Mutants of a minibinder against an Acinetobacter CENP-V/GFA domain-containing protein

Target sequence: MMKNTPIIQQGSCTCGQSTFSVEGTPLVRFICHCQICQDIYKKPFADVVIFPEKSVKLLEADSVEFKKFRAPPAVNRGICKSCAKPVFGVMWVAPFTRFAFVPAMNLADSTQLPEAVGHVFYHRHVNEMYDGLPKVSGYVSSQLFLSQKIFKSLIQHNFSA

Starting binder sequence: DPDEERAIPGIIKFVAKQLGVSEKEAGAAVNEVVKEMRANGEPFPPLKIMFLAAAIVRRRRAQ

Structure prediction before any mutation:
């Protein structure tokens, strides 16, 4: 099991026009099979790493448009104005709790990332996955699974990122 | 048979375990959060429930 260690690197959208920095410890990595992720990423699933929002900083603010693709609660997703592909998303969960949702593919060095904790919204999967990770179906069950992993990570790490 | 209502006992047990408090204490906090969110017409977000309940537990233990 890989340790969740602090990382320092840059990331970008696919075209490179929207860049951001990451400095901190990743909280959770997960694979999302929901329809919104499939539509936005144009892929069968999204590989996503969650950081505290303060760990992720957009370097060219005007290059990205942030918008929500569903009614609250929703990730406020940053989309590159040039290539229309995802950059990273943000979500305010509680008064002092904000998260960044960073596509693993947008990070310069994915080898520093932790193992994924599992698959969520798996009832929407396009392809069967044979990686031995937990596969959670159902909206409430998926939200609960991911929430437990995020909450546990923050409590155990004491926001040390 | 609402999936949301079925999840609440599990959320209480999980929060109690993570905070090192009794299920009675965690349950009081979780149920307060759920009640307020339903009164405001908010959707069921387990992560928000967990963090707000934790804040309530910490506040009550401080004074």
């Amino acid at each position: 099991m890989m340790k969740n260690t602090p990382i320092i690197q840059q990331g970008s959208c696919t075209c490179g026009q929207s860049t951001f920095s990451v400095e901190g410890t990743p909280l959770v990595r997960f694979i999302c099979h929901c329809q919104i992720c499939q539509d936005i990423y144009k892929k069968p699933f999204a590989d996503v790493v969650i950081f505290p929002e303060k760990s992720v900083k957009l370097l060219e603010a005007d290059s990205v448009e942030f918008k929500k693709f569903r009614a609250p609660p929703a990730v406020n997703r940053g989309i590159c104005k040039s290539c229309a592909k995802p950059v990273f998303g943000v979500m305010w969960v509680a008064p002092f709790t904000r998260f960044a949702f960073v596509p693993a593919m947008n990070l310069a060095d994915s080898t520093q990332l932790p193992e994924a904790v599992g698959h969520v919204f798996y009832h929407r999967h396009v392809n069967e996955m044979y990686d031995g990770l937990p596969k959670v179906s159902g909206y409430v069950s998926s939200q609960l699974f991911l929430s437990q992993k995020i909450f546990k990570s923050l409590i155990q790490h004491n926001f040390s990122a | 048979d609402p999936d949301e209502e079925r999840a609440i006992p599990g959320i209480i047990k999980f929060v109690a375990k993570q905070l090192g408090v009794s299920e009675k204490e965690a349950g009081a906090a979780v149920n307060e959060v759920v009640k307020e969110m339903r009164a405001n017409g908010e959707p069921f977000p387990p992560l928000k429930i967990m963090f707000l309940a934790a804040a309530i537990v910490r506040r009550r233990r401080a004074q």

The structures described here are computed rather than measured, so every effect on binding is a prediction.

1. The starting binder is the current lead. What happens with aspartate in place of Glu4, in its first helix? Result: The modelled interface deteriorates, and the mutation is dropped. Glu4 only grazes target Val140, and the shorter aspartate only grazes target Tyr139. Elsewhere, binder Ile11 and Pro46 lose contact with target Leu144, while binder Leu47 gains target Phe151. The cost may lie in this shifted packing, since the faint contacts at position 4 explain little.

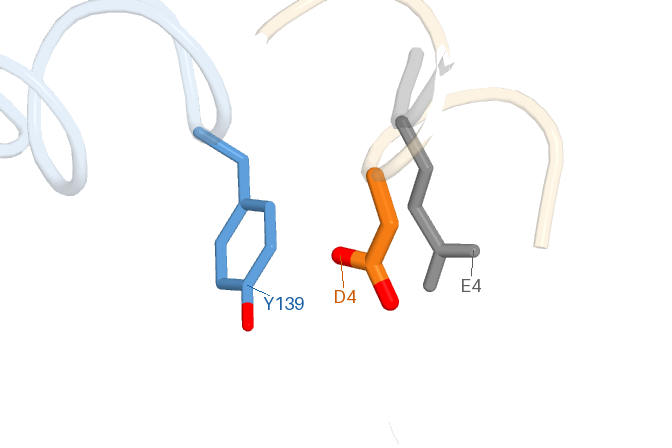
Aspartate in place of binder Glu4 near target Tyr139, with the old binder laid onto the new pose, the old side chain gray, the new one orange and the target blue. Each close-up shows one of several predicted models, with close polar atoms joined by dashes; only those that persist from model to model count as bonds in the text.

2. How does the binder fare with leucine in place of Met50, in its third helix? Result: This mutant is expected to be a weaker binder, so methionine stays. Both side chains lie against target Ser147, Gln148 and Phe151, and the mutant even adds a contact between binder Pro45 and target Pro73. The contacts do not explain the loss, though flexible, unbranched methionine may fit this stretch of target helix more comfortably.

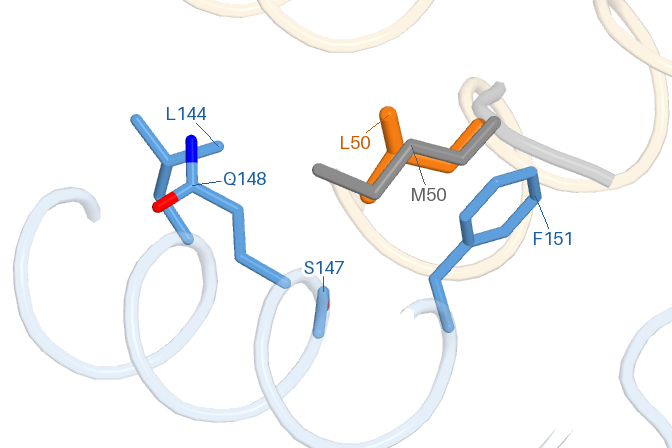
Leucine in place of binder Met50, with target Leu144, Ser147, Gln148 and Phe151.

3. What is the effect of threonine in place of Phe14, in the binder's first helix? Result: The modelled interface improves, and this mutant becomes the current lead. Phenylalanine rests against target Gln148 and Phe151. Threonine gives up Phe151 but stays against Gln148 and forms a hydrogen bond to it, while binder Ile11 loses target Leu144. A small hydroxyl-bearing side chain is a natural partner for glutamine, and that pairing plausibly outweighs the lost hydrophobic contact.

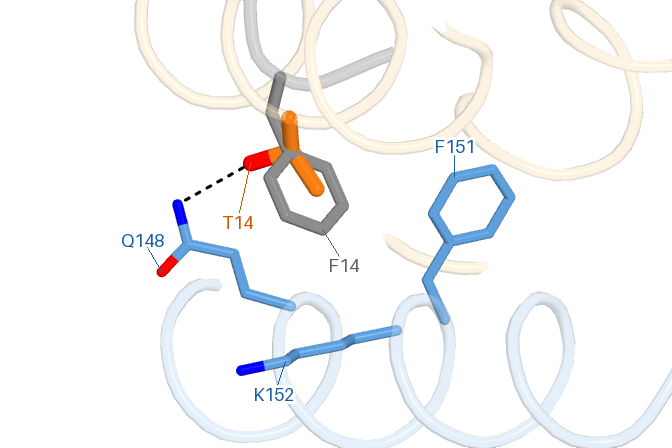
Threonine in place of binder Phe14, with target Gln148, Phe151 and Lys152.

4. What follows from histidine in place of the binder's new Thr14? Result: The modelled interface deteriorates sharply, and threonine is kept. Histidine still meets target Gln148, but its hydrogen bond goes to that residue's backbone, and it reaches target Phe151 as phenylalanine does. Both rings fare worse than threonine, which suggests that this position prefers a small side chain and that a hydrogen bond alone is not enough.

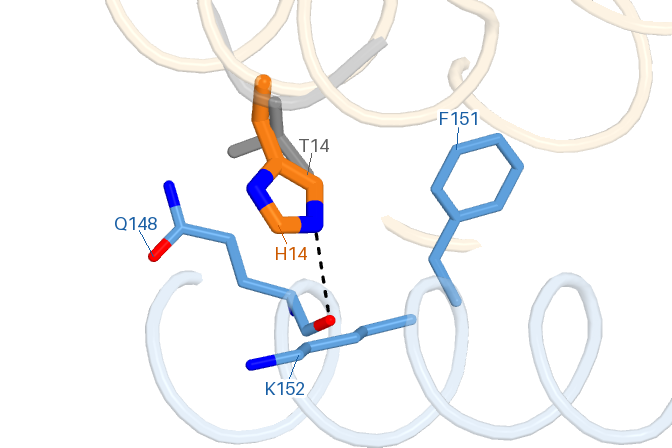
Histidine in place of binder Thr14, with target Gln148, Phe151 and Lys152.

5. How does isoleucine in place of Glu4, near the binder's amino terminus, compare with the current lead? Result: Predicted binding is about the same, and the mutation is not carried forward. Glutamate brushes target Val140, whereas isoleucine has no lasting contact with the target, and neighboring binder Asp3 also lets go of Val140. Neither the charge at position 4 nor this peripheral contact seems to contribute much.

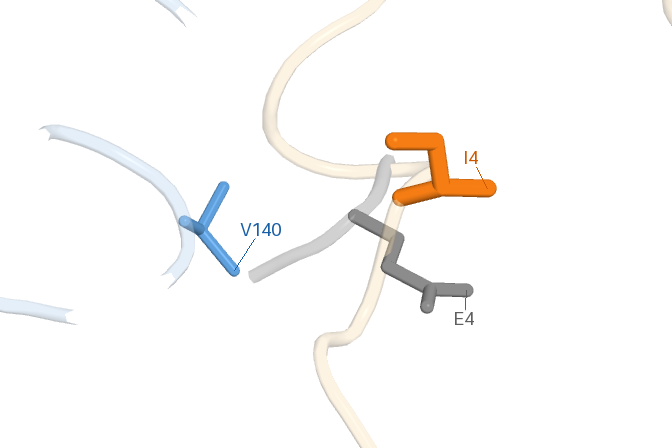
Isoleucine in place of binder Glu4, with target Val140.

6. What does tyrosine in place of Leu47 do in the binder's third helix? Result: A much weaker binder is expected, so leucine remains. Leucine nestles among target Val93, Phe99, Ser147, Ile150 and Phe151. Tyrosine keeps Val93 and the backbone hydrogen bond to Ser147, but trades Phe99, Ile150 and Phe151 for target Pro73 and Met91. Binder Phe51 also loses target Thr97, while binder Leu19 gains target Ile155. The larger, polar-tipped ring probably cannot fit the hydrophobic hollow that leucine fills between the target's strands and helix.

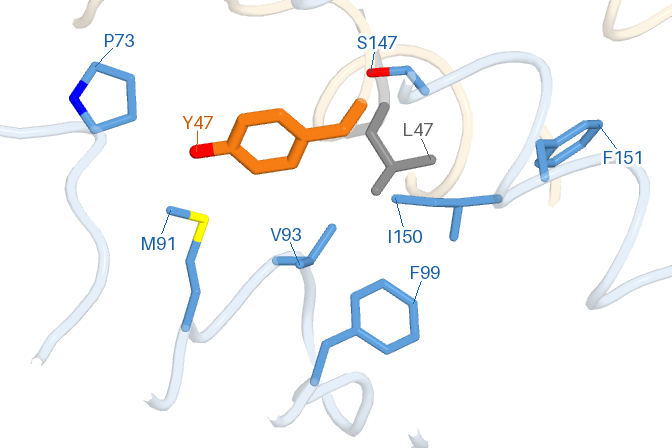
Tyrosine in place of binder Leu47, with target Pro73, Met91, Val93, Phe99, Ser147, Ile150 and Phe151.

7. What happens with serine in place of Pro46, at the start of the binder's third helix? Result: The modelled interface deteriorates, and the current lead stands. The proline ring sits against target Gln143 and Leu144, whereas serine makes only glancing contact with target Leu144 and Ser147. In this mutant, serine appears to surrender the ring's packing without supplying anything in return.

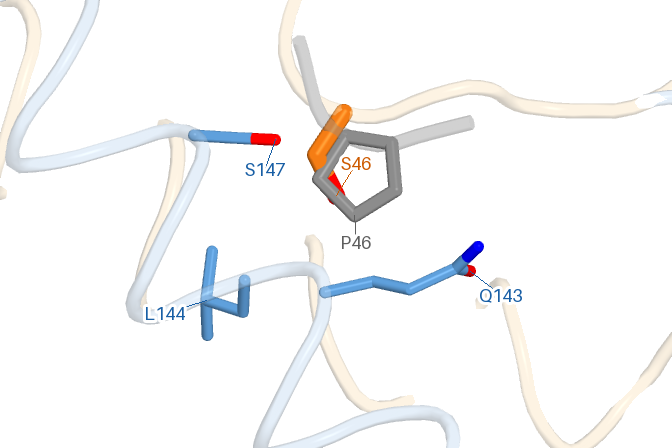
Serine in place of binder Pro46, with target Gln143, Leu144 and Ser147.

8. How does the binder respond to isoleucine in place of Met50? Result: It is expected to be a far weaker binder, and the mutation is discarded. Isoleucine retains target Ser147 and Phe151 but loses methionine's contact with target Gln148. Both residues are hydrophobic, so shape is the likelier cause: isoleucine branches next to the backbone, which shortens its reach and restricts how it can sit in a helix.

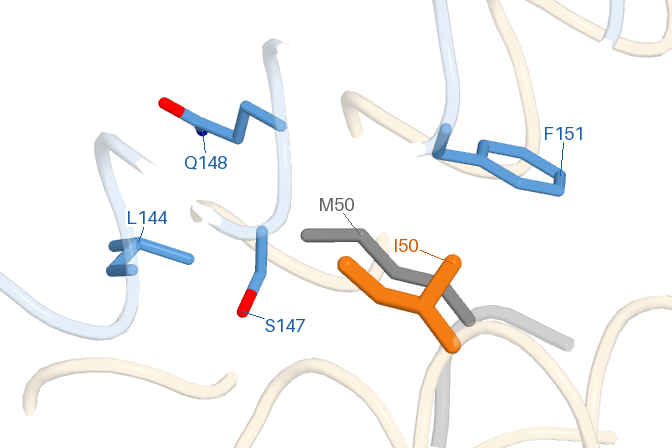
Isoleucine in place of binder Met50, with target Leu144, Ser147, Gln148 and Phe151.

9. One residue along the same binder helix, what comes of isoleucine in place of Phe51? Result: This mutant is expected to be a stronger binder and becomes the current lead, carrying Thr14 and Ile51. Phenylalanine touches target Val93, Thr97, Phe99, Phe151 and Leu154. Of these, isoleucine keeps Thr97 and Leu154, and it adds target Ala94. A compact aliphatic group may settle more easily against the target's strands, although the contacts alone do not account for the gain.

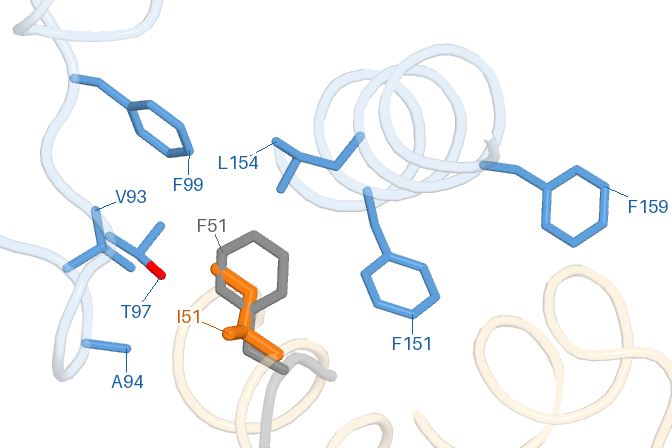
Isoleucine in place of binder Phe51, with target Val93, Ala94, Thr97, Phe99, Phe151, Leu154 and Phe159.

10. What is the effect of tyrosine in place of Lys48, also in the binder's third helix? Result: The modelled interface is neither better nor worse, so lysine stays. Lysine leans on target Val93. Tyrosine instead lies along target Trp92, Ala94 and Pro95, and binder Leu52 also reaches Pro95. The broader footprint brings no evident benefit, suggesting that this patch adds little when approached from position 48.

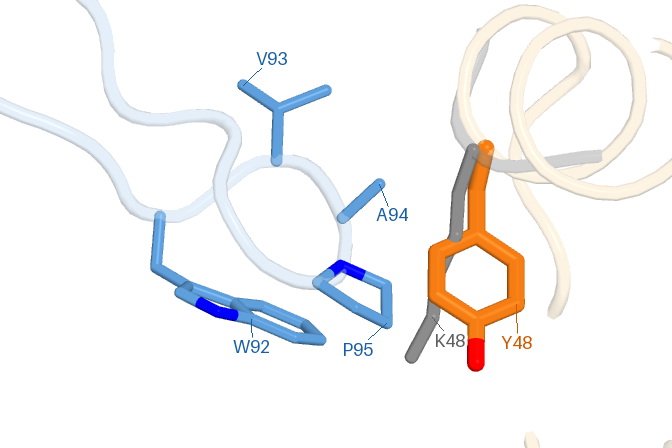
Tyrosine in place of binder Lys48, with target Trp92, Val93, Ala94 and Pro95.

11. Farther along that helix, how does the binder fare with lysine in place of Ala54? Result: A far weaker binder is predicted, and alanine is retained. Alanine's methyl group rests on target Phe151. The mutant cannot be placed reliably on the target, so its contacts are unknown. One reasonable inference is that a charged group is costly to bury against this hydrophobic part of the target helix.

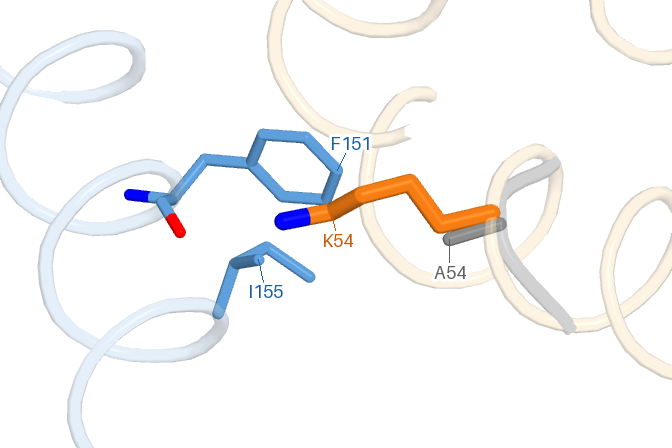
Lysine in place of binder Ala54, with the mutant laid onto the earlier design's pose beside target Phe151 and Ile155.

12. What does glutamine in place of the binder's Met50 do? Result: The modelled interface deteriorates greatly, leaving the current lead unchanged. Glutamine keeps target Phe151 and forms hydrogen bonds with target Ser147, including its backbone, but lacks methionine's packing against target Ser147 and Gln148. Binder Leu47 loses its backbone hydrogen bond to Ser147 and binder Pro46 loses target Gln143, while binder Thr14 gains Phe151. The new bonds probably fail to repay the cost of burying an amide and disturbing its neighbors.

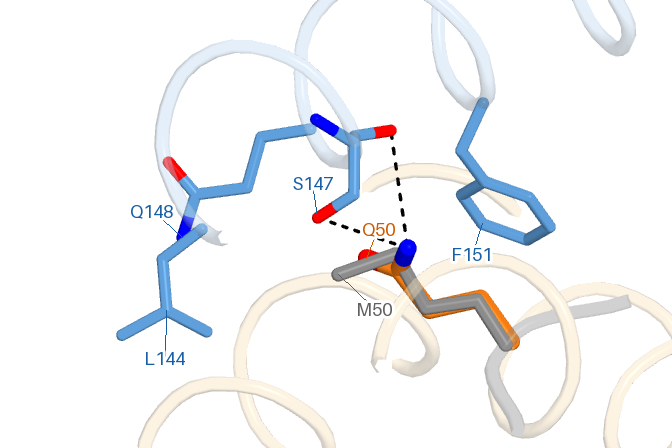
Glutamine in place of binder Met50, with target Leu144, Ser147, Gln148 and Phe151.

13. What happens with phenylalanine in place of Pro45, in the loop before the binder's third helix? Result: The modelled interface improves, and Phe45 joins Thr14 and Ile51 in the current lead. Proline reaches only target Pro73. Phenylalanine holds that contact and extends to Met91 and Val93 on a target strand, while binder Pro43 gains target Pro72. The ring likely helps by covering hydrophobic surface beyond proline's reach.

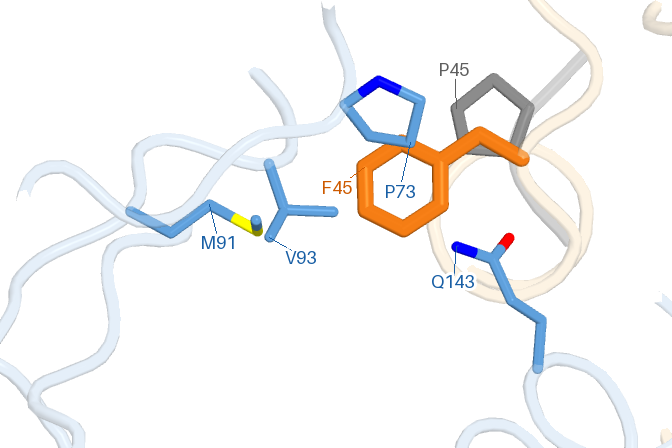
Phenylalanine in place of binder Pro45, with target Pro73, Met91, Val93 and Gln143.

14. In the binder's first helix, what follows from phenylalanine in place of Gln18? Result: The mutant is expected to bind about as well as the current lead and is not adopted. Either side chain lies against target Phe151, Lys152 and Ile155, and in the mutant binder Thr14 also touches Phe151. Glutamine seems to cover this surface well enough that an aromatic ring has little to add.

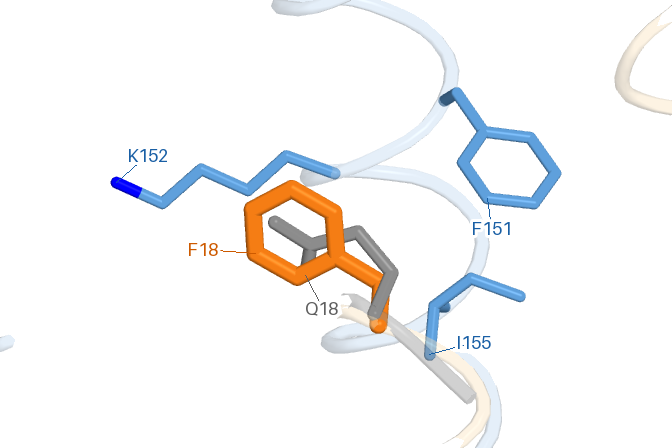
Phenylalanine in place of binder Gln18, with target Phe151, Lys152 and Ile155.

15. How does leucine in place of Met50 fare now that the binder carries Thr14, Phe45 and Ile51? Result: Predicted binding hardly changes, and methionine stays. Leucine keeps target Ser147 and Phe151 but loses target Gln148. Binder Ile11 gains target Leu144 and binder Thr14 gains Phe151, while binder Val15 and Leu47 lose Phe151 and binder Ile51 loses target Ala94. These shifts may roughly cancel. The same mutation is unfavorable in mutant 2, so its effect appears to depend on the surrounding residues.

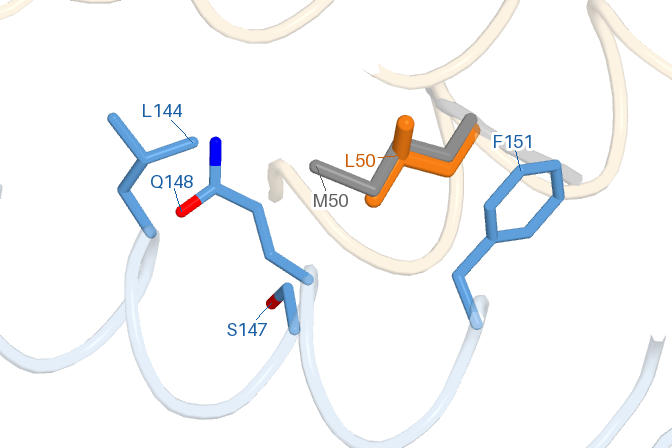
Leucine in place of binder Met50, with target Leu144, Ser147, Gln148 and Phe151.

16. What comes of methionine in place of the binder's Gln18? Result: The modelled interface holds about level, and glutamine is kept. Methionine meets target Phe151, Lys152 and Ile155, just as glutamine does. An amide, an aromatic ring and a thioether all perform alike here, which suggests that spanning this surface matters more than the precise chemistry.

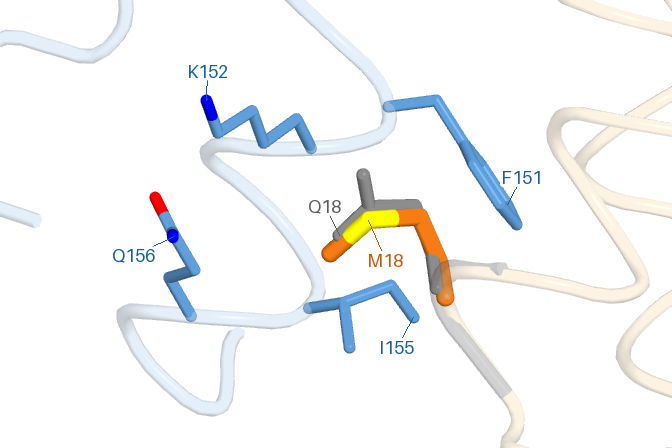
Methionine in place of binder Gln18, with target Phe151, Lys152, Ile155 and Gln156.

17. Back in the binder's loop, what is the effect of tyrosine in place of Phe45? Result: Similar binding is expected, so phenylalanine remains. Both rings cover target Pro73, Met91 and Val93, and the added hydroxyl finds no hydrogen-bonding partner on the target. The aromatic ring that the two residues share is probably the useful feature.

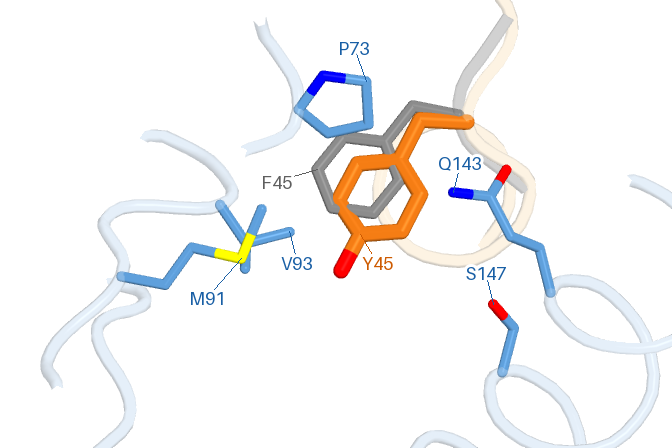
Tyrosine in place of binder Phe45, with target Pro73, Met91, Val93, Gln143 and Ser147.

18. What does serine in place of Pro46 do in a binder that now has Phe45 and Ile51? Result: The modelled interface is about as good as before, and proline is retained. Serine preserves proline's contacts with target Gln143 and Leu144 and adds hydrogen bonds to Gln143 through both backbone and side chain. Binder Leu19 gains target Ile155, while binder Ile51 loses target Ala94. These bonds, absent in mutant 7, may make up for removing the ring.

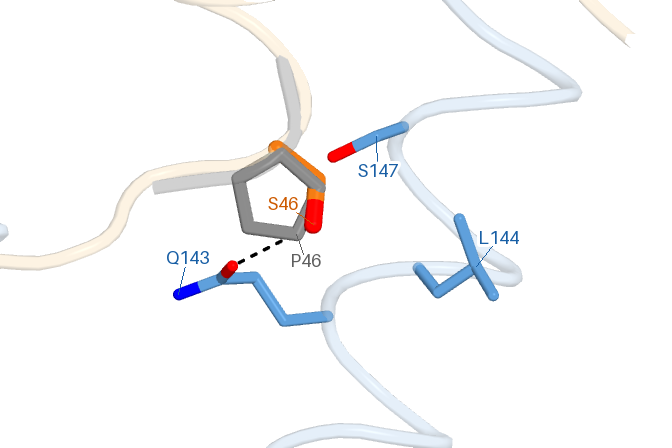
Serine in place of binder Pro46, with target Gln143, Leu144 and Ser147.

19. How does the binder respond to tryptophan in place of Ala54? Result: Predicted binding is essentially unchanged, and the mutation is not taken up. Alanine touches only target Phe151, whereas tryptophan also reaches target Leu154 and Ile155. Binder Leu19 gains Ile155, and binder Val15 loses Phe151. Since so large a residue is tolerated, lysine's poor showing in mutant 11 more likely reflects charge than size.

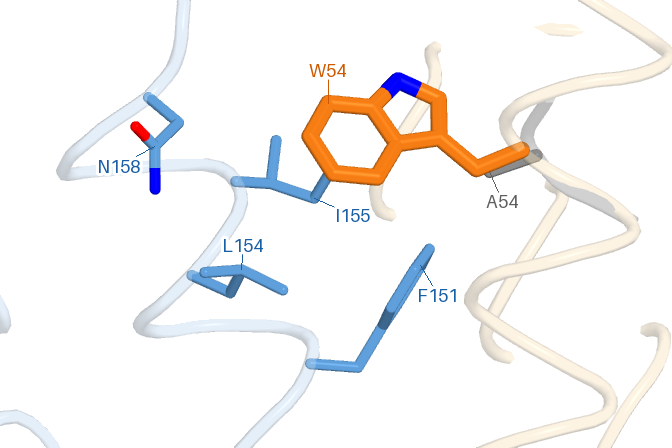
Tryptophan in place of binder Ala54, with target Phe151, Leu154, Ile155 and Asn158.

The best design overall is mutant 13, with threonine in place of Phe14, phenylalanine in place of Pro45 and isoleucine in place of Phe51. It is expected to be a much stronger binder than the starting design, and its interface is modelled with confidence.

Final binder sequence: DPDEERAIPGIIKTVAKQLGVSEKEAGAAVNEVVKEMRANGEPFFPLKIMILAAAIVRRRRAQ

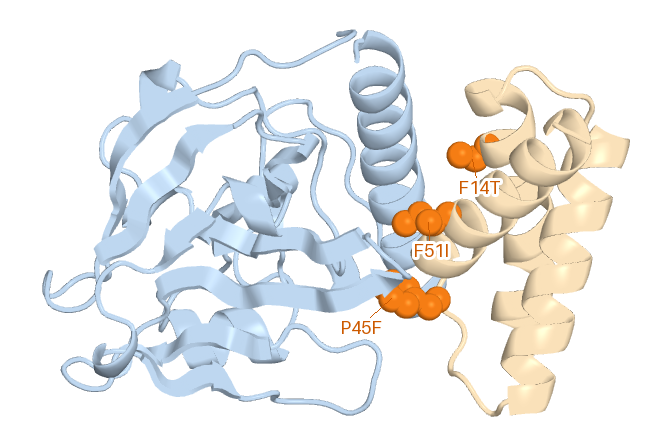
The whole final complex, with the target pale blue, the binder pale orange and the side chains that differ from the start shown as orange spheres.

The predictions favor a binder that covers a largely hydrophobic surface running from the target helix around Ser147 and Phe151, across strand residues Met91, Val93 and Phe99, to the loop at Pro73. The binder's third helix supplies the core of the interface. It does best with leucine at 47, whose backbone hydrogen-bonds to target Ser147, flexible methionine at 50 and compact isoleucine at 51. Around that core, the models favor an aromatic ring at binder position 45 and a small polar residue, threonine, at 14 to pair with target Gln148.

Binder positions 18 and 48 tolerate the alternatives tried, and 54 accepts either alanine or tryptophan. Serine at 46 and leucine at 50 are tolerated in one setting but unfavorable in another, making proline and methionine the safer choices. The predictions argue against a ring at binder position 14, tyrosine at 47, isoleucine or glutamine at 50, lysine at 54 and, for less clear reasons, aspartate at 4. On this target, they favor side chains of suitable shape and polarity over those that merely add contacts or hydrogen bonds.